# Designing a minibinder for a Lactobacillales Sce7726 family protein

Target, Sce7726 family protein: MILDDKQIREILIKRLTTYNNCVIHEEVTVPCGKARADVVASNGHLIGYEIKSDVDSLYRLPSQIEEYDKAFEQNYIVVGEKFQDKVFDLVPNYWGIIVIKVSDEEGKGKLFFARKAKLNPKQSFRELIDFLSSNEIKYMVKETKGIYEDFTRTQIQGMVKWRLVQELEETLSKKKQLIFKKVVREVFKGKNVKEVYKNGLLL

Starting binder: MSLFQKLLEMSDDEIIEFIKENKDFLFSPALKDLFEEFYGIDLSGVPFSDVSEDDLYSYIDFLQAVADGQYQDFIPPDILER

Predicted starting complex, target first:
Amino acid sequence: MILDDKQIREILIKRLTTYNNCVIHEEVTVPCGKARADVVASNGHLIGYEIKSDVDSLYRLPSQIEEYDKAFEQNYIVVGEKFQDKVFDLVPNYWGIIVIKVSDEEGKGKLFFARKAKLNPKQSFRELIDFLSSNEIKYMVKETKGIYEDFTRTQIQGMVKWRLVQELEETLSKKKQLIFKKVVREVFKGKNVKEVYKNGLLL
Amino acid sequence: MSLFQKLLEMSDDEIIEFIKENKDFLFSPALKDLFEEFYGIDLSGVPFSDVSEDDLYSYIDFLQAVADGQYQDFIPPDILER
């Protein structure tokens, strides 16, 4: 029996729902708008999952890898048995590989981690915080004492988003960049930026 | 409540002090090996006091990800529950 995209997606999501504090979204458009991720989850890092069932073409995979690498902190490809060997040559070594194998039980498959995802070395601070709106970023700069002092509050309030993000990427230490990354993960989980600050997550 | 569950309630500065107080576990060779596997950063043989700021914050990020359950399929349950 061959599992289609929907069946593989259901098996994946069932596994992800067993994870503590895991928030799952389907069909997530990346900030640049050039790609739509099949499944995105966060129970720590923001993780993208690309599904390629046995009946799918791999033609678009190179461009999808490029766009996932811009957006997510870790990435997995999720395949059936047909592609389980071939994908090792097709995705970067820091991508994880999940294989769904057909079970004897009706409509069920078994999920195996053929390779664990590593932290994505291609992701930039700029790409990650693009999930936040201009106003959310400006709120963070205003409310985090000492995070960014090169411009006045008035100057920051007047910046277009891409310029503000560029200035932050060029000036923030890795410690301070992590503050923004943590906010993105919490906002993805359904919190707004004010809630994240009220709960003290950023000290 | 496990040591990892306590991390979910802490700021970064609190986590740094918590690692210092629990180094035998939270900075153990086992966790440093997993950190290298997932983050590509080798801290073997590096005393906690000598960890660079960038690597320290990467390590904090790692411990928080473990606490959030991100790596639960790859870490023995007895480590996660300690």

All structures and effects on binding described here were predicted by computation; none was measured in the laboratory.

## Side chains of binder helices 4 and 5

The first mutant carried Y57K and was predicted to bind far worse than the starting design. Binder Y57, in helix 5, had hydrogen-bonded to target K175 and rested against K175 and L178. The mutant could not be placed reliably on the target, so its contacts were unknown. A likely explanation was that lysine removed a broad packing surface and brought a positive charge up to a lysine-rich target helix. The starting design remained the current lead.

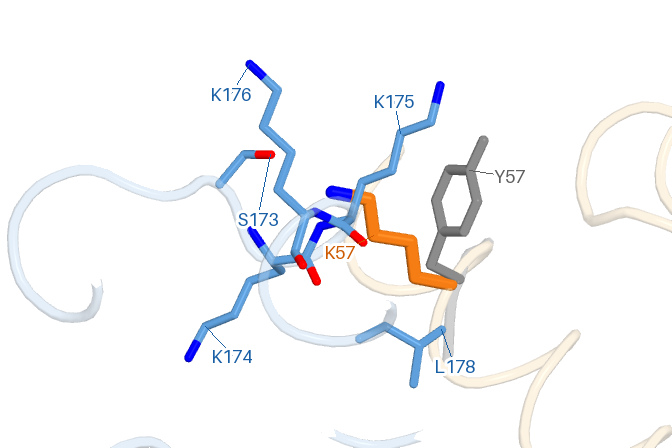
Y57K overlaid on the earlier design's pose near target K174, K175 and L178, with the old side chain in gray, the new one in orange and target residues in blue. The close-ups each come from a single predicted structure, whose polar contacts are dashed; only those that persist from model to model count as bonds in the text.

Q64K, further along helix 5, was predicted to be severely damaging. The binder's neutral glutamine had formed a hydrogen bond with target K182, and no dependable complex emerged once it was replaced. Lysine cannot accept a hydrogen bond from another lysine, which may have mattered in this design, although the cause remained uncertain. The edit was dropped.

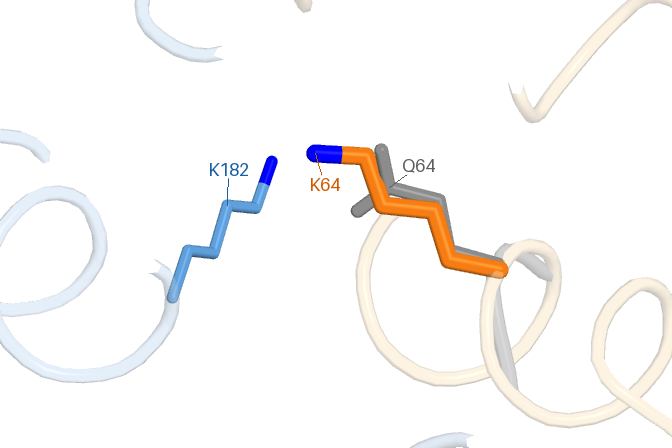
Q64K superimposed on the earlier design's pose, beside target K182.

With Y39H, in helix 4, predicted binding was greatly reduced. Binder Y39 had hydrogen-bonded to target H45 while its ring lay against H45 and L119. The mutant's position on the target was unresolved, but the shorter, more polar histidine probably could not match tyrosine's combination of reach and nonpolar surface. Y39 was retained.

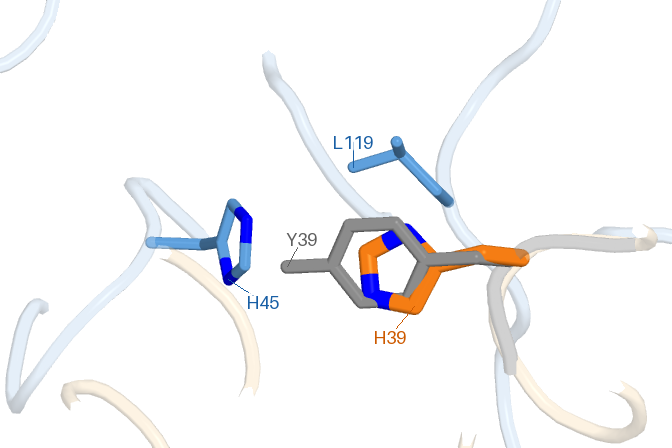
Y39H laid over the earlier design's pose, with target H45 and L119.

The helix 5 edit E53F was expected to hurt binding and was not kept. Binder E53 had only grazed target K175, and phenylalanine found no lasting partner. Direct contacts therefore explained little, although a negative charge near the target's lysines may have been useful at a distance.

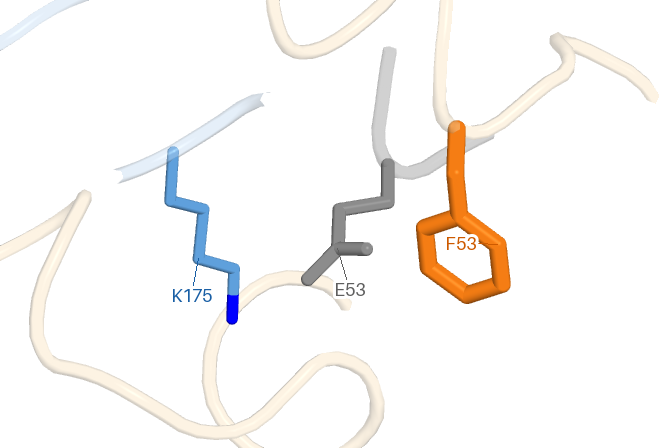
E53F and the nearby target residue K175.

## Along the target's lysine-rich helix

With D12F, in helix 2, the modelled interface improved greatly. Binder D12 had formed a salt bridge with target K182, whereas the new ring settled against target K175, L178, I179 and K182. Elsewhere, binder S58 gained a hydrogen bond to target K174, binder Q64 packed against target K182, and binder A65 met target G44.

Lysine carries its charge at the end of a hydrocarbon chain, so lysines surrounding a leucine and an isoleucine can offer a substantial nonpolar surface. Covering that patch was probably worth more than an exposed salt bridge. The D12F mutant became the current lead.

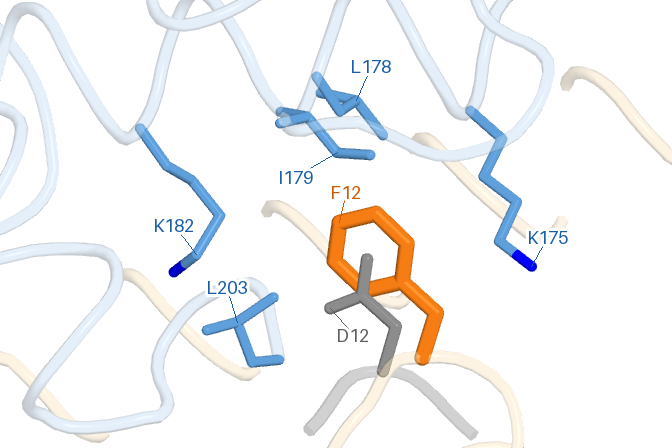
D12F among target K175, L178, I179, K182 and L203.

The next mutant, D61T, was predicted to bind much worse than the current lead. From helix 5, binder D61 had made a salt bridge with target R185, hydrogen-bonded to H45 and leaned on L178. Threonine only brushed target H45 and L178. Binder Y71 gained a hydrogen bond to target H45, but binder F12 and Q64 stopped packing against target K182, and binder E37 lost its backbone hydrogen bond to target K118. The carboxylate appeared to be an anchor that a neutral, branched side chain could not replace, and D61 stayed.

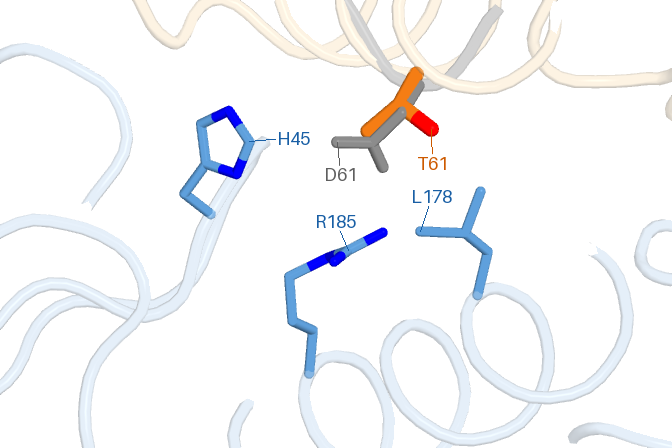
D61T with target H45, L178 and R185.

E37P, D68Q and D73V were introduced together, and predicted binding fell sharply. Each removed a binder acid that had formed a salt bridge: E37 in helix 4 with target K116, D68 in helix 5 with target K189, and the loop residue D73 with target R15. Binder D68 had also hydrogen-bonded to target N21 and the G44 backbone, and binder D73 to target Y19. No trustworthy arrangement of the mutant complex was found. Lost charge pairing and distortion of a helix by proline were plausible causes, but no single edit could be blamed. None was carried forward.

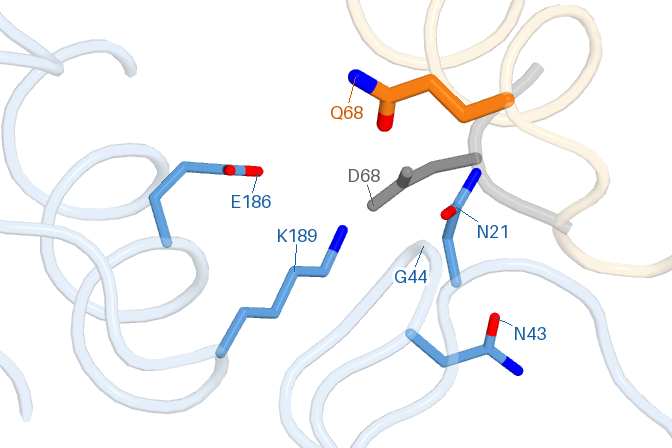
D68Q near target N21, N43, G44, E186 and K189.

The modelled interface deteriorated with Q64G. Binder Q64 had lain against target K182 and hydrogen-bonded to it, while glycine made no persistent contact. Binder F4 now reached target K182 and L202, and binder Q5 bonded to the L202 backbone, but binder F12 lost its packing against target K175, L178 and K182. Removing the side chain, or loosening helix 5 with glycine, may have shifted the way this region sat on the target. The current lead kept Q64.

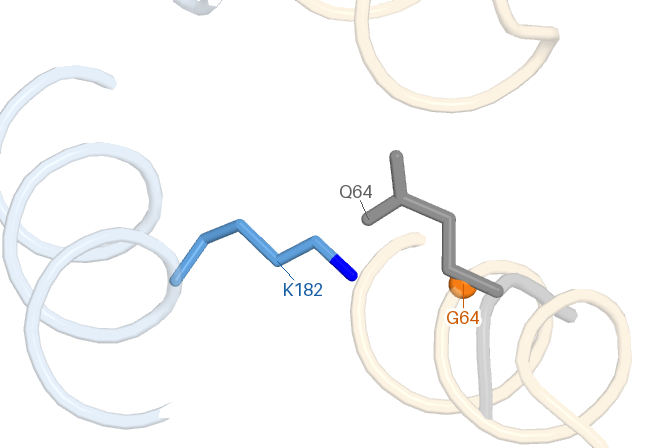
Q64G opposite target K182.

## Around target G44 and H45, and the binder's outer surface

A mutant combining Y57F, A65L and Q70L was predicted to bind far worse. In the current lead, binder Y57 had rested on target K175 and binder A65 on target G44, while the binder's loop residue Q70 had packed against target N43 and hydrogen-bonded to target Q74. The mutant had no well-defined binding position. Leucine might have been too bulky at position 65, or the polar groups removed at positions 57 and 70 might have mattered. These effects could not be separated, and the set was discarded.

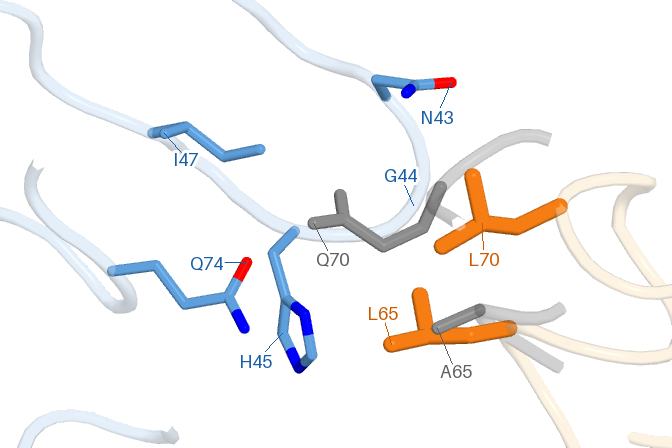
Q70L and A65L with target N43, G44, H45, I47 and Q74.

The combination of F18E, S44T and P77E was predicted to be advantageous. Binder position 18 lay in helix 2 and the others in loops, and none engaged the target consistently before or after the change. Binder F12 and Q64 even lost their packing against target K182, so the contacts did not explain the gain. Extra negative charge may have suited the basic target surface, or the binder's own structure may have adjusted. All three edits passed into the current lead, their individual contributions unknown.

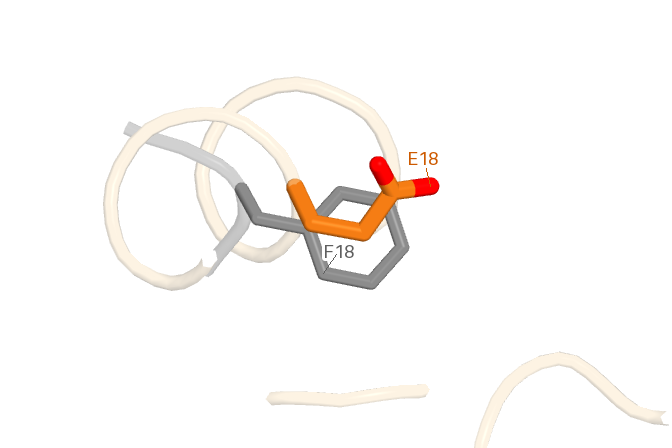
F18E, with no target residue near enough to be shown.

D61E left predicted binding essentially unchanged. Like aspartate, the binder's new glutamate hydrogen-bonded to target H45 and formed a salt bridge with R185. It also approached the like charge of target E73, and binder D68 lost a backbone hydrogen bond to target N43. Set beside D61T, this result suggested that the carboxylate mattered more than the exact length of the side chain. The current lead retained aspartate.

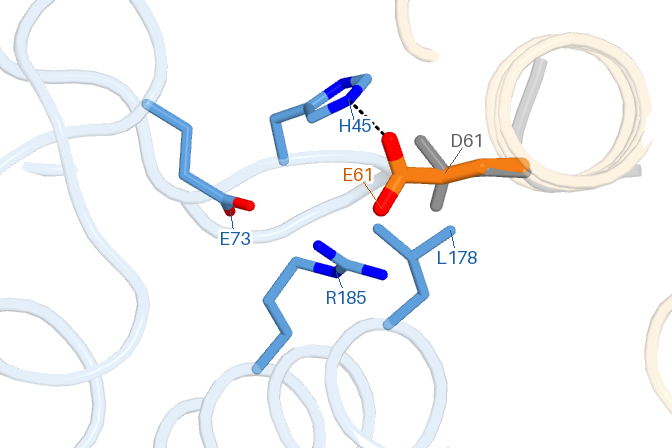
D61E surrounded by target H45, E73, L178 and R185.

Q70G, in the loop after helix 5, was expected to help binding. Binder Q70 had packed against target N43, G44, H45 and I47 and hydrogen-bonded to H45 and Q74, whereas glycine merely skimmed N43 and G44. However, binder A65 now lay against target H45, and binder G69 gained a backbone hydrogen bond to target N43. On the other side of the balance, binder D61 lost its hydrogen bond to target H45 and neared target E73, and binder D68 lost hydrogen bonds to target N21 and N43.

The contacts alone did not account for the improvement. Glycine permits backbone conformations that other residues disfavor, so it may have let the loop sit with less strain. This mutant became the current lead.

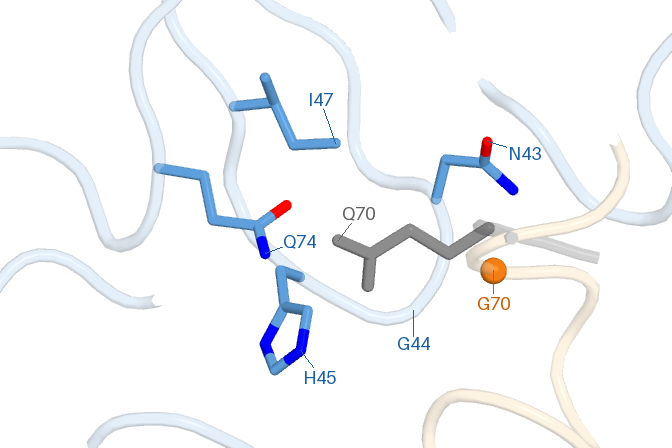
Q70G beside target N43, G44, H45, I47 and Q74.

A65S, in helix 5, was predicted to be tolerated, with no clear gain. The binder's serine preserved alanine's packing against target G44 and H45 and added a hydrogen bond to the G44 backbone. A hydroxyl must give up bonds to water as it enters an interface, which may have cancelled the benefit. The edit was not adopted.

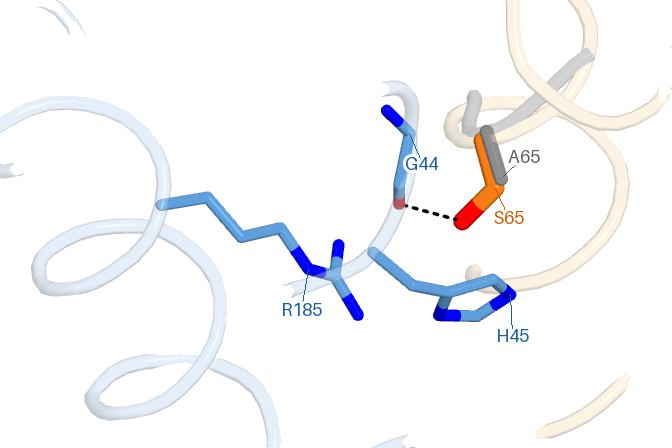
A65S with target G44, H45 and R185.

## The rim of the interface

With E9M, in helix 1, the modelled interface was about as good as before. Binder E9 had made glancing contact with target G200, and methionine did little more with N199 and G200, although binder Y57 gained packing against target K174. Position 9 seemed too peripheral for a hydrophobic side chain to be usefully buried, and E9 stayed.

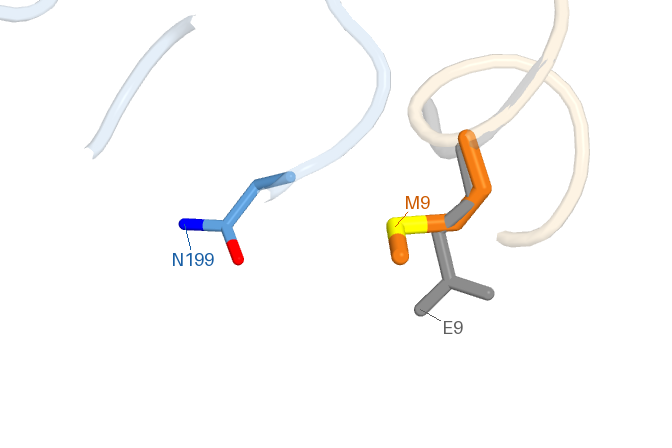
E9M near target N199.

The Q64R mutant was predicted to bind about as well as the current lead and was not carried forward. By this stage binder Q64 only brushed target K182, and arginine lightly touched target L201 instead. Positive charge alone was thus a poor explanation for the earlier Q64K result. Lysine and glycine had each replaced a glutamine that was hydrogen-bonded to target K182, so the position may have become more permissive once that bond was gone.

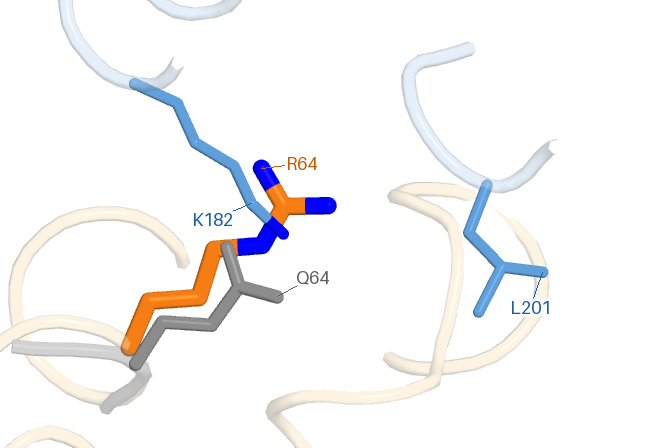
Q64R with target K182 and L201.

A67G was expected neither to help nor to hurt. At this helix 5 position, alanine and glycine alike made only marginal contact with target N21, and binder Y57 picked up packing against target K174. The methyl group apparently contributed little to the interface, and the current lead was left as it was.

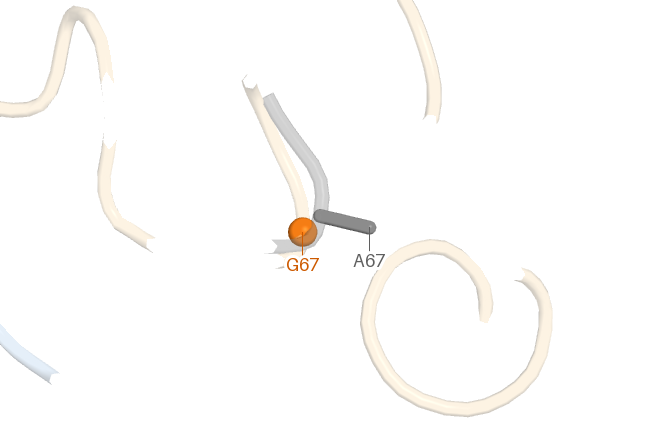
A67G, with no target residue within drawing distance.

Predicted binding held steady with L3I, in helix 1. Neither side chain maintained contact with the target, which probably explained why this conservative exchange mattered so little. Elsewhere, binder D68 gained a hydrogen bond to the backbone of target G44, while binder Q72 lost one to target N20. L3 was kept.

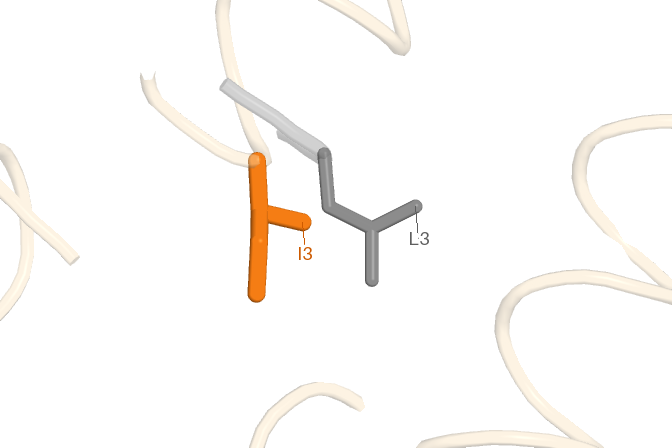
L3I, with no target residue close enough to appear.

L8D, also in helix 1, was predicted to be neutral. Binder L8 had grazed target K182 and L201, and aspartate grazed K182 without forming a salt bridge, while binder Y57 again gained packing against target K174. Simply placing an acid near a lysine appeared insufficient to help, and the edit was set aside.

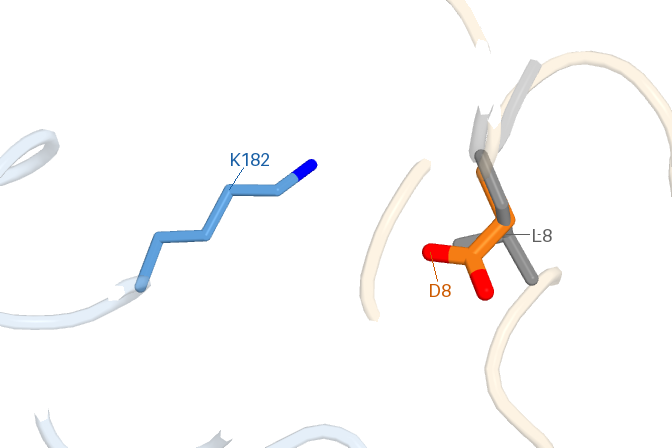
L8D next to target K182.

## The interface as a whole

The best design overall carried D12F, F18E, S44T, Q70G and P77E. It was predicted to bind far better than the starting design, and its interface was modelled with confidence.

Final binder: MSLFQKLLEMSFDEIIEEIKENKDFLFSPALKDLFEEFYGIDLTGVPFSDVSEDDLYSYIDFLQAVADGGYQDFIPEDILER

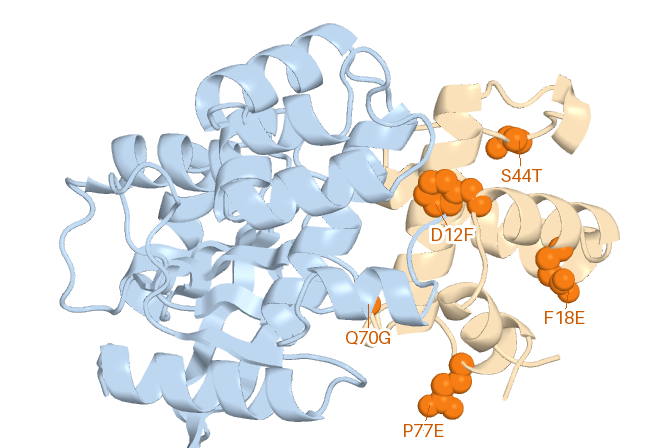
The whole final complex, with the target in pale blue, the binder in pale orange and the side chains that differ from the start as orange spheres.

The predictions favored a large hydrophobic side chain at binder position 12, facing the target's lysine-rich helix; in the final complex, F12 lay against target K175 and L203. They also favored tyrosine at binder position 39, against target H45 and L119, and at position 57, against target K175. Binder position 61 called for an acid, either aspartate or glutamate, to pair with target R185. Binder E37, D68 and D73 paired with target K116, K189 and R15, respectively, although they were tested only as a group. Binder F38 and F74 added aromatic packing around target K116 but were never varied.

Near target G44 and H45, the predictions favored small residues: alanine or serine at binder position 65 and glycine at position 70. The edits tried in helix 1 made little difference. The changes to avoid, according to the models, were histidine at binder position 39, phenylalanine at 53, lysine at 57, loss of the acid at 61, and lysine or glycine at 64 while its glutamine was bonded to target K182.